# Fitting a minibinder to a DUF1508 protein

A tryptophan stands out on one helix of our target, a DUF1508 domain-containing protein. It shares a hydrophobic patch with a leucine and a valine, bordered by polar side chains. The binder is a three-helix miniprotein of 66 residues.

Target sequence: MNGSEAMAAKKWIYEVKYTDGEEYAYTAPDGKPKSKKLPTVRVEAENRLNAVVAAARKWGVGWTGVARGVECEIIGPAKKKGDENE

Starting binder: SEEEERLIDELIRVLKRIKNPRQSAAIDRIYDRVVEENAEESSEVTLRALLRRVERYLDAAEAAEQ

The predicted pose of the binder on its target:
């Protein structure tokens, strides 16, 4: 039996929800204060931190700022090869 | 796993030490580097490495502010 069989990194589908208000307040690159709604998203990730980072990328915000205001829930294992539709 | 969750909770607590956008950007780069360097490792190993490096960075940044 092959005891060093490579295991693909186990991934989960996370639902990431911004919970620190209706809009996320941030400072734009030009120094002006801005805010935007952060809709609940689903991302594929190996752990909760990676999920937060992926969600921040979808939202177009910095993950270190938003991480304190989100909650994540695993809603299932990541999809396998049979799911080709987006 | 419970250990991954503990490490992530600790990291988020440590992020409260960030004082300015420059530190946020540096930690973002640390995240990318650690994840890339540990692509073949488990999540737990990667998270431990990340927490250590972020703490190190913040310790150094705070010392420089003294």
């Amino acid at each position: 039996m092959n005891g060093s069989e490579a295991m693909a990194a186990k991934k989960w589908i996370y639902e990431v929800k911004y919970t620190d208000g209706e809009e996320y307040a941030y400072t734009a690159p030009d120094g002006k204060p801005k805010s935007k709604k952060l809709p609940t998203v689903r991302v594929e990730a190996e752990n909760r931190l990676n999920a937060v980072v992926a969600a921040a990328r979808k939202w177009g915000v910095g993950w270190t700022g938003v991480a304190r205001g989100v909650e994540c829930e695993i809603i299932g294992p990541a999809k396998k090869k049979g799911d080709e539709n987006e | 796993s419970e250990e991954e969750e503990r490490l992530i909770d600790e990291l988020i607590r440590v992020l409260k030490r960030i004082k300015n956008p420059r530190q946020s950007a540096a930690i973002d780069r640390i995240y990318d580097r650690v994840v890339e360097e540990n692509a073949e490792e488990s999540s737990e190993v990667t998270l431990r490495a990340l927490l250590r490096r972020v703490e190190r960075y913040l310790d150094a940044a705070e010392a420089a502010e003294q």

Nothing here has been measured: structures and outcomes alike are computed predictions. Each mutant is built on, and compared with, the best binder so far, called the template.

## 1. Positions 8, 18, 24 and 27

This mutant has valine in place of Ile8, methionine in place of Ile18, glutamine in place of Ser24 and leucine in place of Ile27. Ile8 rests on the target's Asn47, Arg48 and Leu49. The others meet its Thr64, with Ile27 also reaching Trp63.

The set is predicted to reduce affinity. Val8 loses Asn47, while Gln24 and Leu27 only graze the target, suggesting a looser fit.

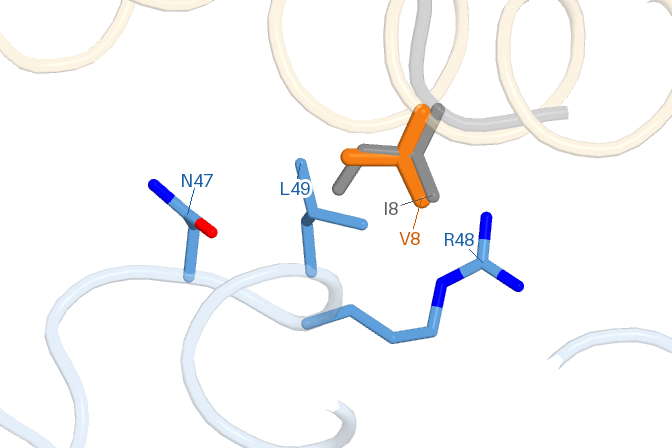
Valine (orange) in place of Ile8 (gray), beside target Asn47, Arg48 and Leu49 (blue). The close-ups each come from a single predicted structure, whose polar contacts are dashed; the text counts only contacts that most of the models share.

## 2. Positions 31 and 47

Glycine goes in place of Tyr31, and tyrosine in place of Leu47. Both originals touch target Leu49. Tyr31 also covers the target's Val53 and Trp63 and hydrogen-bonds to Asn50.

The computed call: binding is sharply down. No reliable bound arrangement emerges, plausibly because glycine leaves the hydrophobic patch uncovered, though Tyr47 could also crowd it.

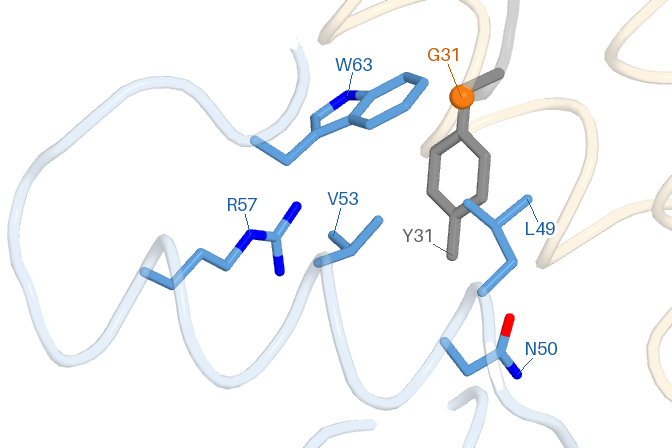
Glycine in place of Tyr31, near target Leu49, Asn50, Val53 and Trp63.

## 3. Positions 5 and 8

Asparagine comes in place of Glu5, which forms a salt bridge with target Arg48, and methionine in place of Ile8, which leans on that same arginine.

With these applied, binding is expected to fall. Met8 trades target Asn47 for Val52, and Asn5 holds Arg48 through a hydrogen bond. Losing the charge pair may be the cost.

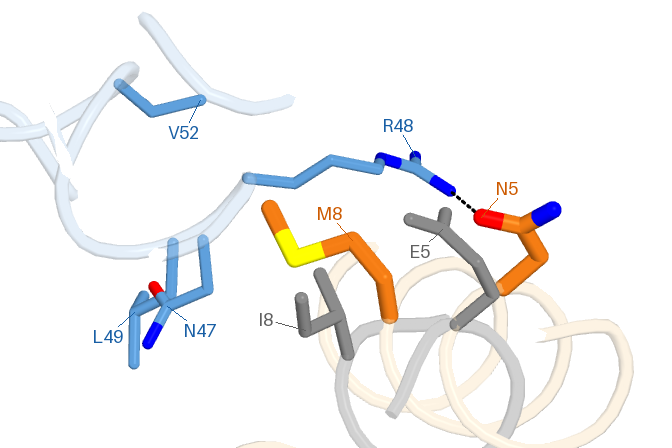
Methionine in place of Ile8 and asparagine in place of Glu5, near target Arg48, Leu49 and Val52.

## 4. Positions 15 and 28

Here we examine phenylalanine in place of Leu15 and glutamate in place of Asp28. Leu15 lies against target Trp63 and Thr64, and Asp28 hydrogen-bonds to Trp63.

Modelled binding is diminished. Glu28 gains hydrogen bonds, but Phe15 loses Thr64, and the binder's Leu11, Ser24 and Ile27 shed contacts. The bulky ring may be displacing its neighbors.

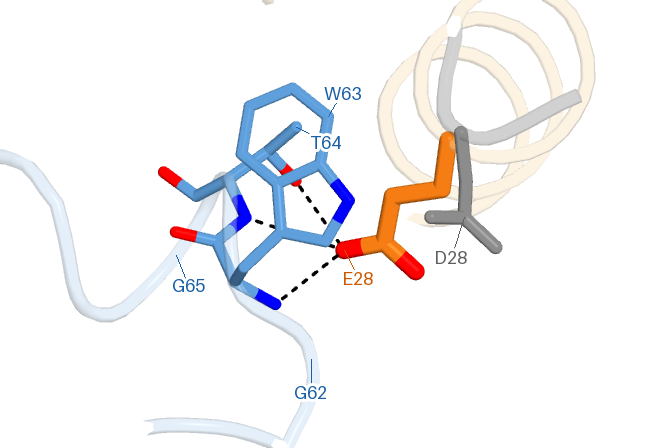
Glutamate in place of Asp28, beside target Gly62 through Gly65.

## 5. Positions 2 and 28

Next is valine in place of Glu2, which has no lasting target contact, with glutamate again in place of Asp28, a partner of target Trp63.

The predicted outcome is a large gain of affinity, and this becomes the template. Glu28 lies along target Gly62, Trp63 and Thr64, hydrogen-bonding to the backbone of the latter two and to Thr64's side chain, while binder Ser24 loses its bond. The extra reach probably helps, though Val2 may contribute.

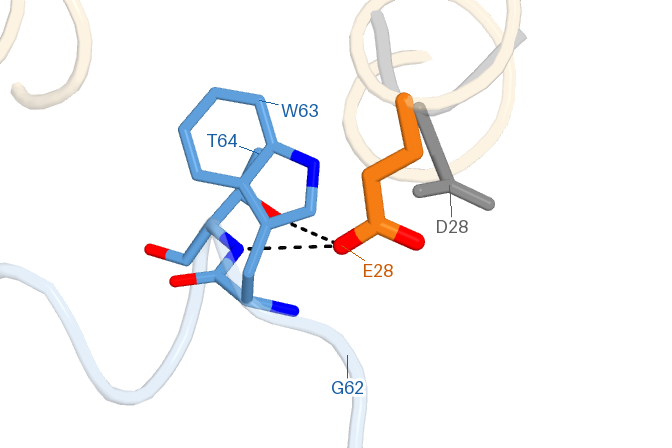
Glutamate in place of Asp28, against target Gly62, Trp63 and Thr64.

## 6. Positions 9, 15, 31 and 32

This mutant puts lysine in place of Asp9, asparagine in place of Leu15, serine in place of Tyr31 and glutamate in place of Asp32. The aspartates pair with target Arg48 and Arg57, respectively, and the others touch Trp63.

The combination is predicted to reduce affinity greatly, and its placement is uncertain. Lost hydrophobic cover and a positive charge facing Arg48 are both plausible causes.

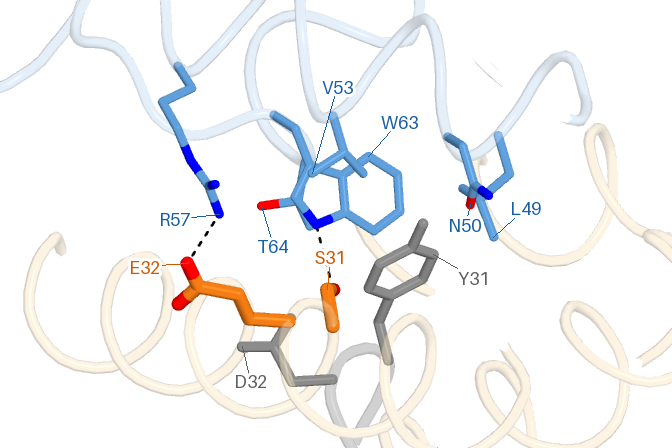
Serine in place of Tyr31 and glutamate in place of Asp32, near target Asn50, Arg57 and Trp63.

## 7. Positions 11 and 24

Isoleucine goes in place of Leu11, which touches target Leu49, and histidine in place of Ser24, now just brushing target Thr64.

The prediction: binding is up, and both replacements join the template. Ile11 keeps Leu49, while His24 rests on Thr64 and hydrogen-bonds to it. A polar ring seems suited to threonine's methyl and hydroxyl groups, although neither replacement is tested alone.

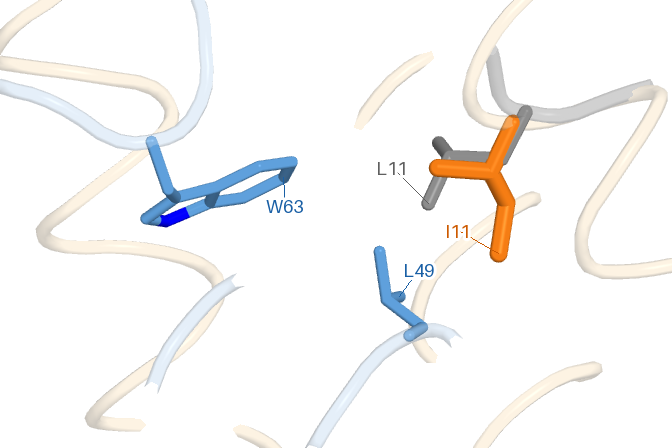
Isoleucine in place of Leu11, near target Leu49 and Trp63.

## 8. Positions 4, 16, 31 and 32

Arginines come in place of Glu4 and Lys16, which sit by target Asn47 and Arg68. With them come isoleucine in place of Tyr31, on the hydrophobic patch, and asparagine in place of Asp32, the partner of target Arg57.

Apply these, and binding is expected to drop steeply. No convincing complex forms, perhaps because isoleucine lacks tyrosine's ring and hydroxyl, or because an arginine-rich site resists the added positive charge.

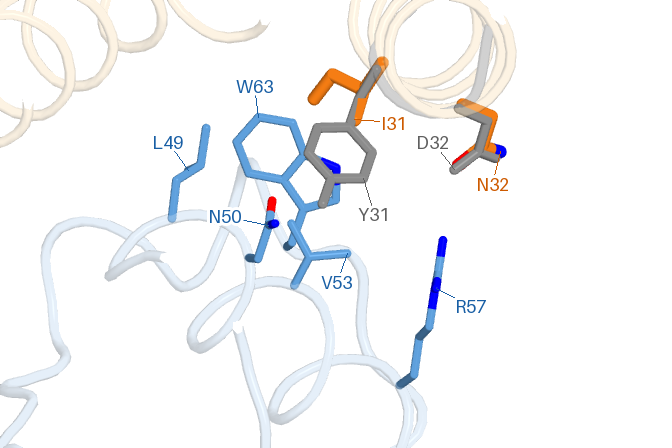
Isoleucine in place of Tyr31 and asparagine in place of Asp32, overlaid on the template's pose near target Asn50, Arg57 and Trp63.

## 9. Positions 35 and 41

Consider methionine in place of Val35, on the second helix, and arginine in place of Glu41, in a loop. Neither original consistently touches the target.

Computed binding is essentially unaffected, so the template stays. Met35 skims target Asn50 and Arg41 finds no partner, so both are probably too peripheral to matter.

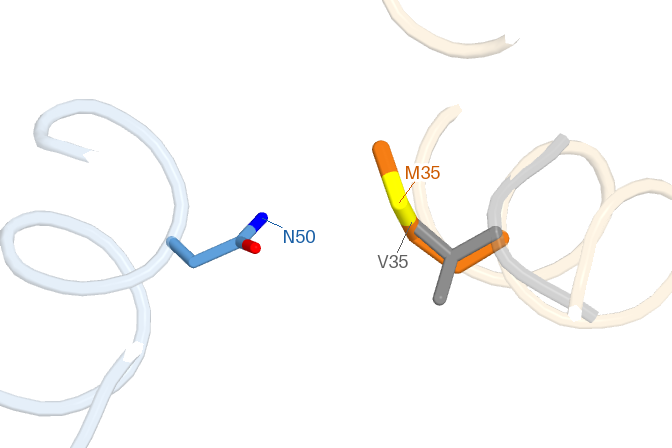
Methionine in place of Val35, near target Asn50.

## 10. Positions 12 and 28

Aspartate goes in place of Ile12, which sits against target Ala67 and Arg68, and leucine in place of Glu28, which bonds to target Trp63 and Thr64.

The predicted outcome is a large loss of affinity, with no dependable pose. Burying a charge at position 12 could be responsible, as could removing Glu28's bonds.

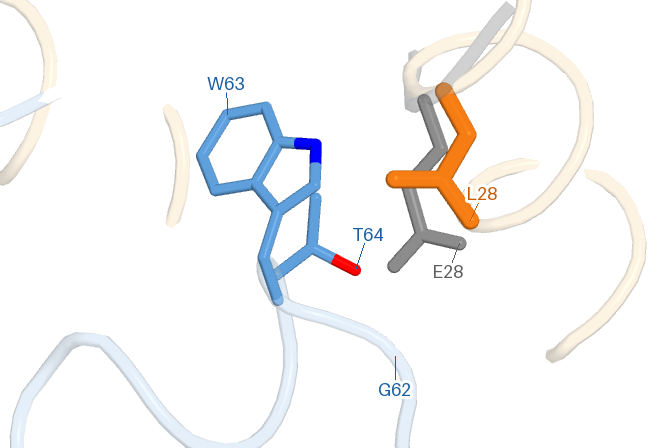
Leucine in place of Glu28, overlaid on the template's pose beside target Gly62, Trp63 and Thr64.

## 11. Positions 9 and 28

Leucine in place of Glu28 returns, now with asparagine in place of Asp9, a salt-bridge partner of target Arg48.

This pair is predicted to preserve affinity, and is not carried forward. Asn9 hydrogen-bonds to Arg48, and Leu28 covers the same target residues as glutamate without polar bonds. Packing may suffice there, which points to Asp12 as the previous mutant's problem.

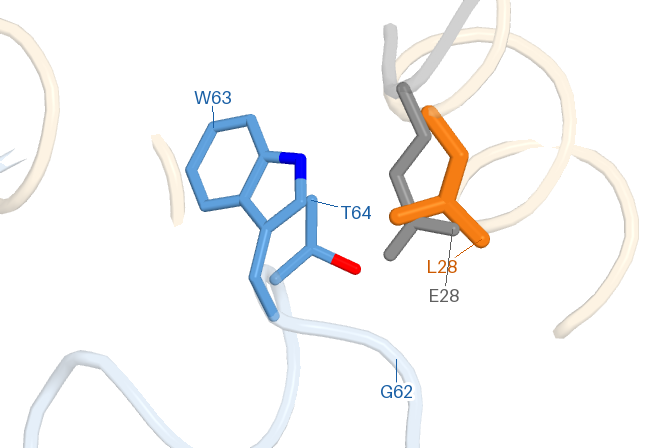
Leucine in place of Glu28, against target Gly62, Trp63 and Thr64.

## 12. Positions 8, 16, 28 and 43

This mutant has phenylalanine in place of Ile8, glutamate in place of Lys16, glutamine in place of Glu28 and aspartate in place of Ser43. On the target, Ile8 and Ser43 meet Asn47, Lys16 meets Arg68, and Glu28 spans Gly62 to Thr64.

The modelled call: binding is down. Glu16 gains a salt bridge to Arg68, but Gln28 loses Gly62 and the backbone bonds, and binder Ile11 and Ile12 lose contacts. Phe8 may be wedging the first helix away.

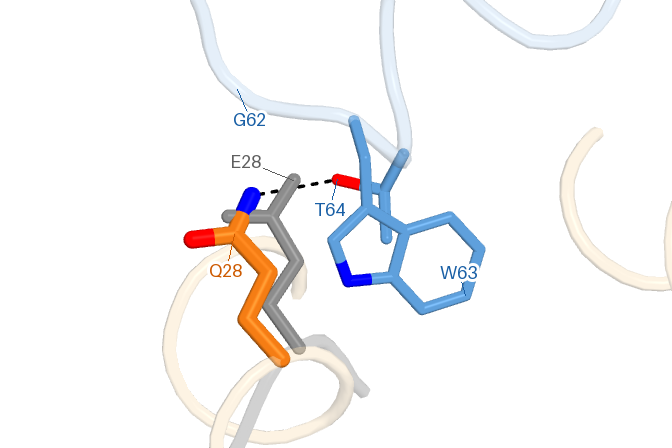
Glutamine in place of Glu28, beside target Gly62, Trp63 and Thr64.

## 13. Positions 12, 16, 43 and 57

Phenylalanines go in place of Ile12 and Tyr57, glycine in place of Lys16, and aspartate in place of Ser43. Ile12 and Lys16 touch target Arg68, Ser43 bonds to target Asn47, and Tyr57 has no regular partner.

With these applied, binding is expected to stay flat, and the template stands. Phe12 reaches target Leu49, Val52 and Ala67, while binder Ile11 loses Leu49, possibly an even trade.

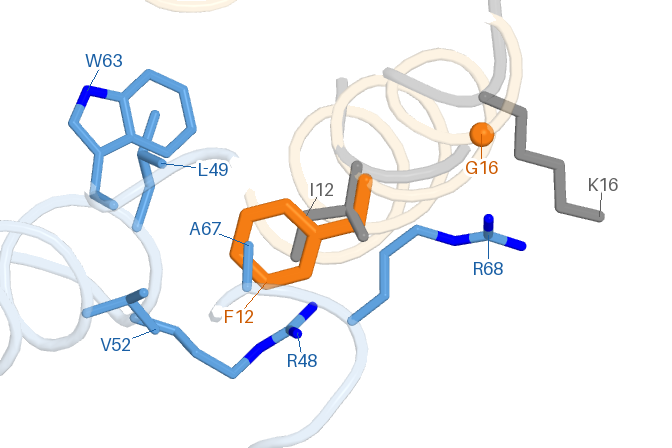
Phenylalanine in place of Ile12 and glycine in place of Lys16, near target Leu49, Val52, Ala67 and Arg68.

## 14. Positions 5 and 15

Here we examine glutamine in place of Glu5, which pairs with target Arg48, and alanine in place of Leu15, which covers target Trp63 and Thr64.

Predicted binding is diminished. The salt bridge becomes a hydrogen bond, and Ala15 falls short of Trp63. Either could explain the loss, even though binder Ile11 now reaches the tryptophan.

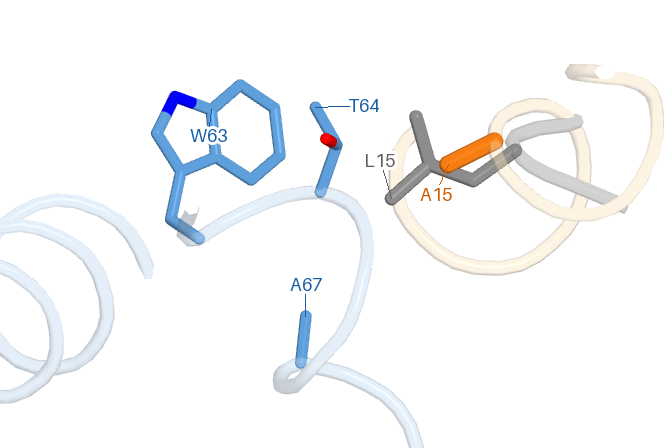
Alanine in place of Leu15, near target Trp63, Thr64 and Ala67.

## 15. Positions 12, 27, 28 and 36

Aspartates come in place of Ile12 and Glu28, valine in place of Ile27, and alanine in place of Glu36. Ile12 touches target Ala67 and Arg68, Ile27 and Glu28 meet target Trp63 and Thor64, and Glu36 has no lasting contact.

The predicted outcome is a large loss of affinity, with no trustworthy placement. Asp12 is again suspect, and shorter side chains facing Trp63 may add to the damage.

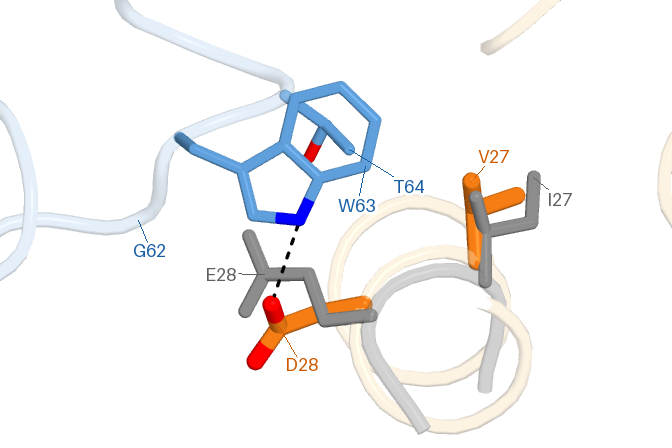
Aspartate in place of Glu28 and valine in place of Ile27, near target Gly62, Trp63 and Thr64.

## 16. Positions 12 and 31

Glutamine goes in place of Ile12, beside target Ala67, and isoleucine in place of Tyr31, which spans the hydrophobic patch.

Together they are predicted to reduce affinity severely. The complex is too uncertain to read contacts from, but hydrophobic packing probably suffers on both helices.

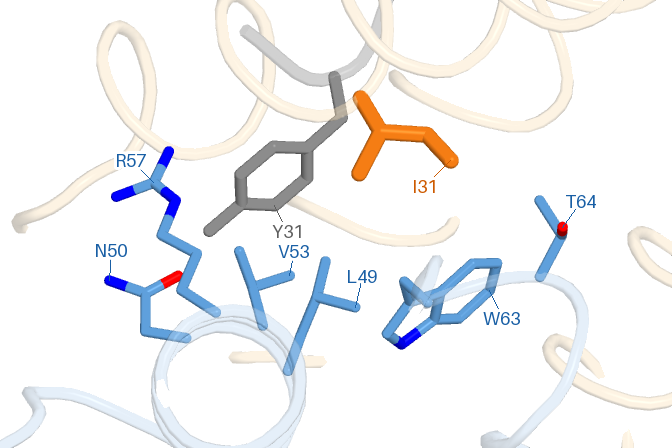
Isoleucine in place of Tyr31, near target Leu49, Asn50, Val53 and Trp63.

## 17. Positions 4, 16, 25 and 28

This mutant has valine in place of Glu4, glycine in place of Lys16, and arginines in place of Ala25 and Glu28. On the target, Glu4 grazes Asn47, Lys16 abuts the like-charged Arg68, and Glu28 bonds to Trp63 and Thor64. Ala25 has no regular partner.

The computed call: binding is up, giving a new template. Arg28 lies along target Gly62, Trp63 and Thor64 and bonds to Thr64, while the other newcomers make little or no contact. Relieving repulsion with Arg68 may help, but mutants 12 and 13 also remove Lys16 without a gain, so the contacts leave the cause open.

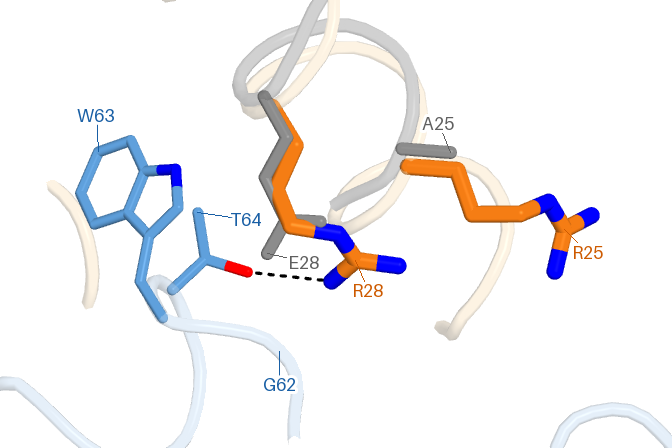
Arginines in place of Glu28 and Ala25, with target Gly62, Trp63 and Thr64.

## What this target wants

Mutant 17 is the best overall, predicted to bind far better than the start, with a confidently modelled interface. It carries Val2, Val4, Ile11, Gly16, His24, Arg25 and Arg28.

Final binder: SVEVERLIDEIIRVLGRIKNPRQHRAIRRIYDRVVEENAEESSEVTLRALLRRVERYLDAAEAAEQ

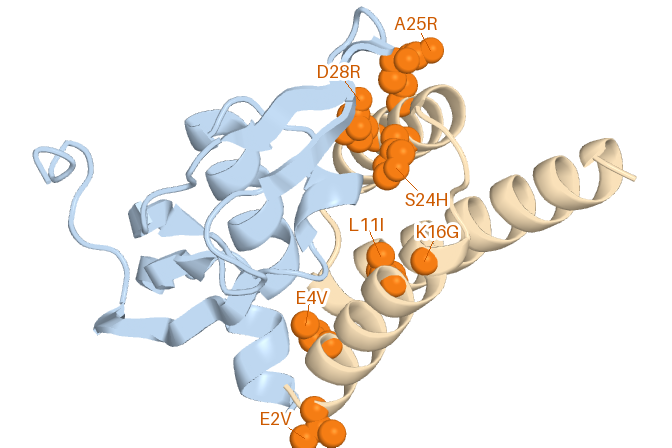
The final complex, with the target pale blue, the binder pale orange and side chains that differ from the start as orange spheres.

The predictions favor hydrophobic cover for target Leu49 and Trp63, supplied by binder Ile8, Ile11, Leu15, Ile27, Leu47 and Tyr31, which also hydrogen-bonds to target Asn50. Position 12 suits a hydrophobe, either isoleucine or phenylalanine.

Around that core, they favor acidic residues facing target Arg48, more clearly at position 5 than at 9, and histidine at 24 against target Thor64. Position 28 seems to need reach more than a particular charge, since glutamate, leucine and arginine all lie along target Gly62 to Thor64.

They argue against replacing Tyr31, making position 12 polar, or swapping out Ile8 or Leu15. Because every mutant combines replacements, these preferences are inferred from recurring patterns.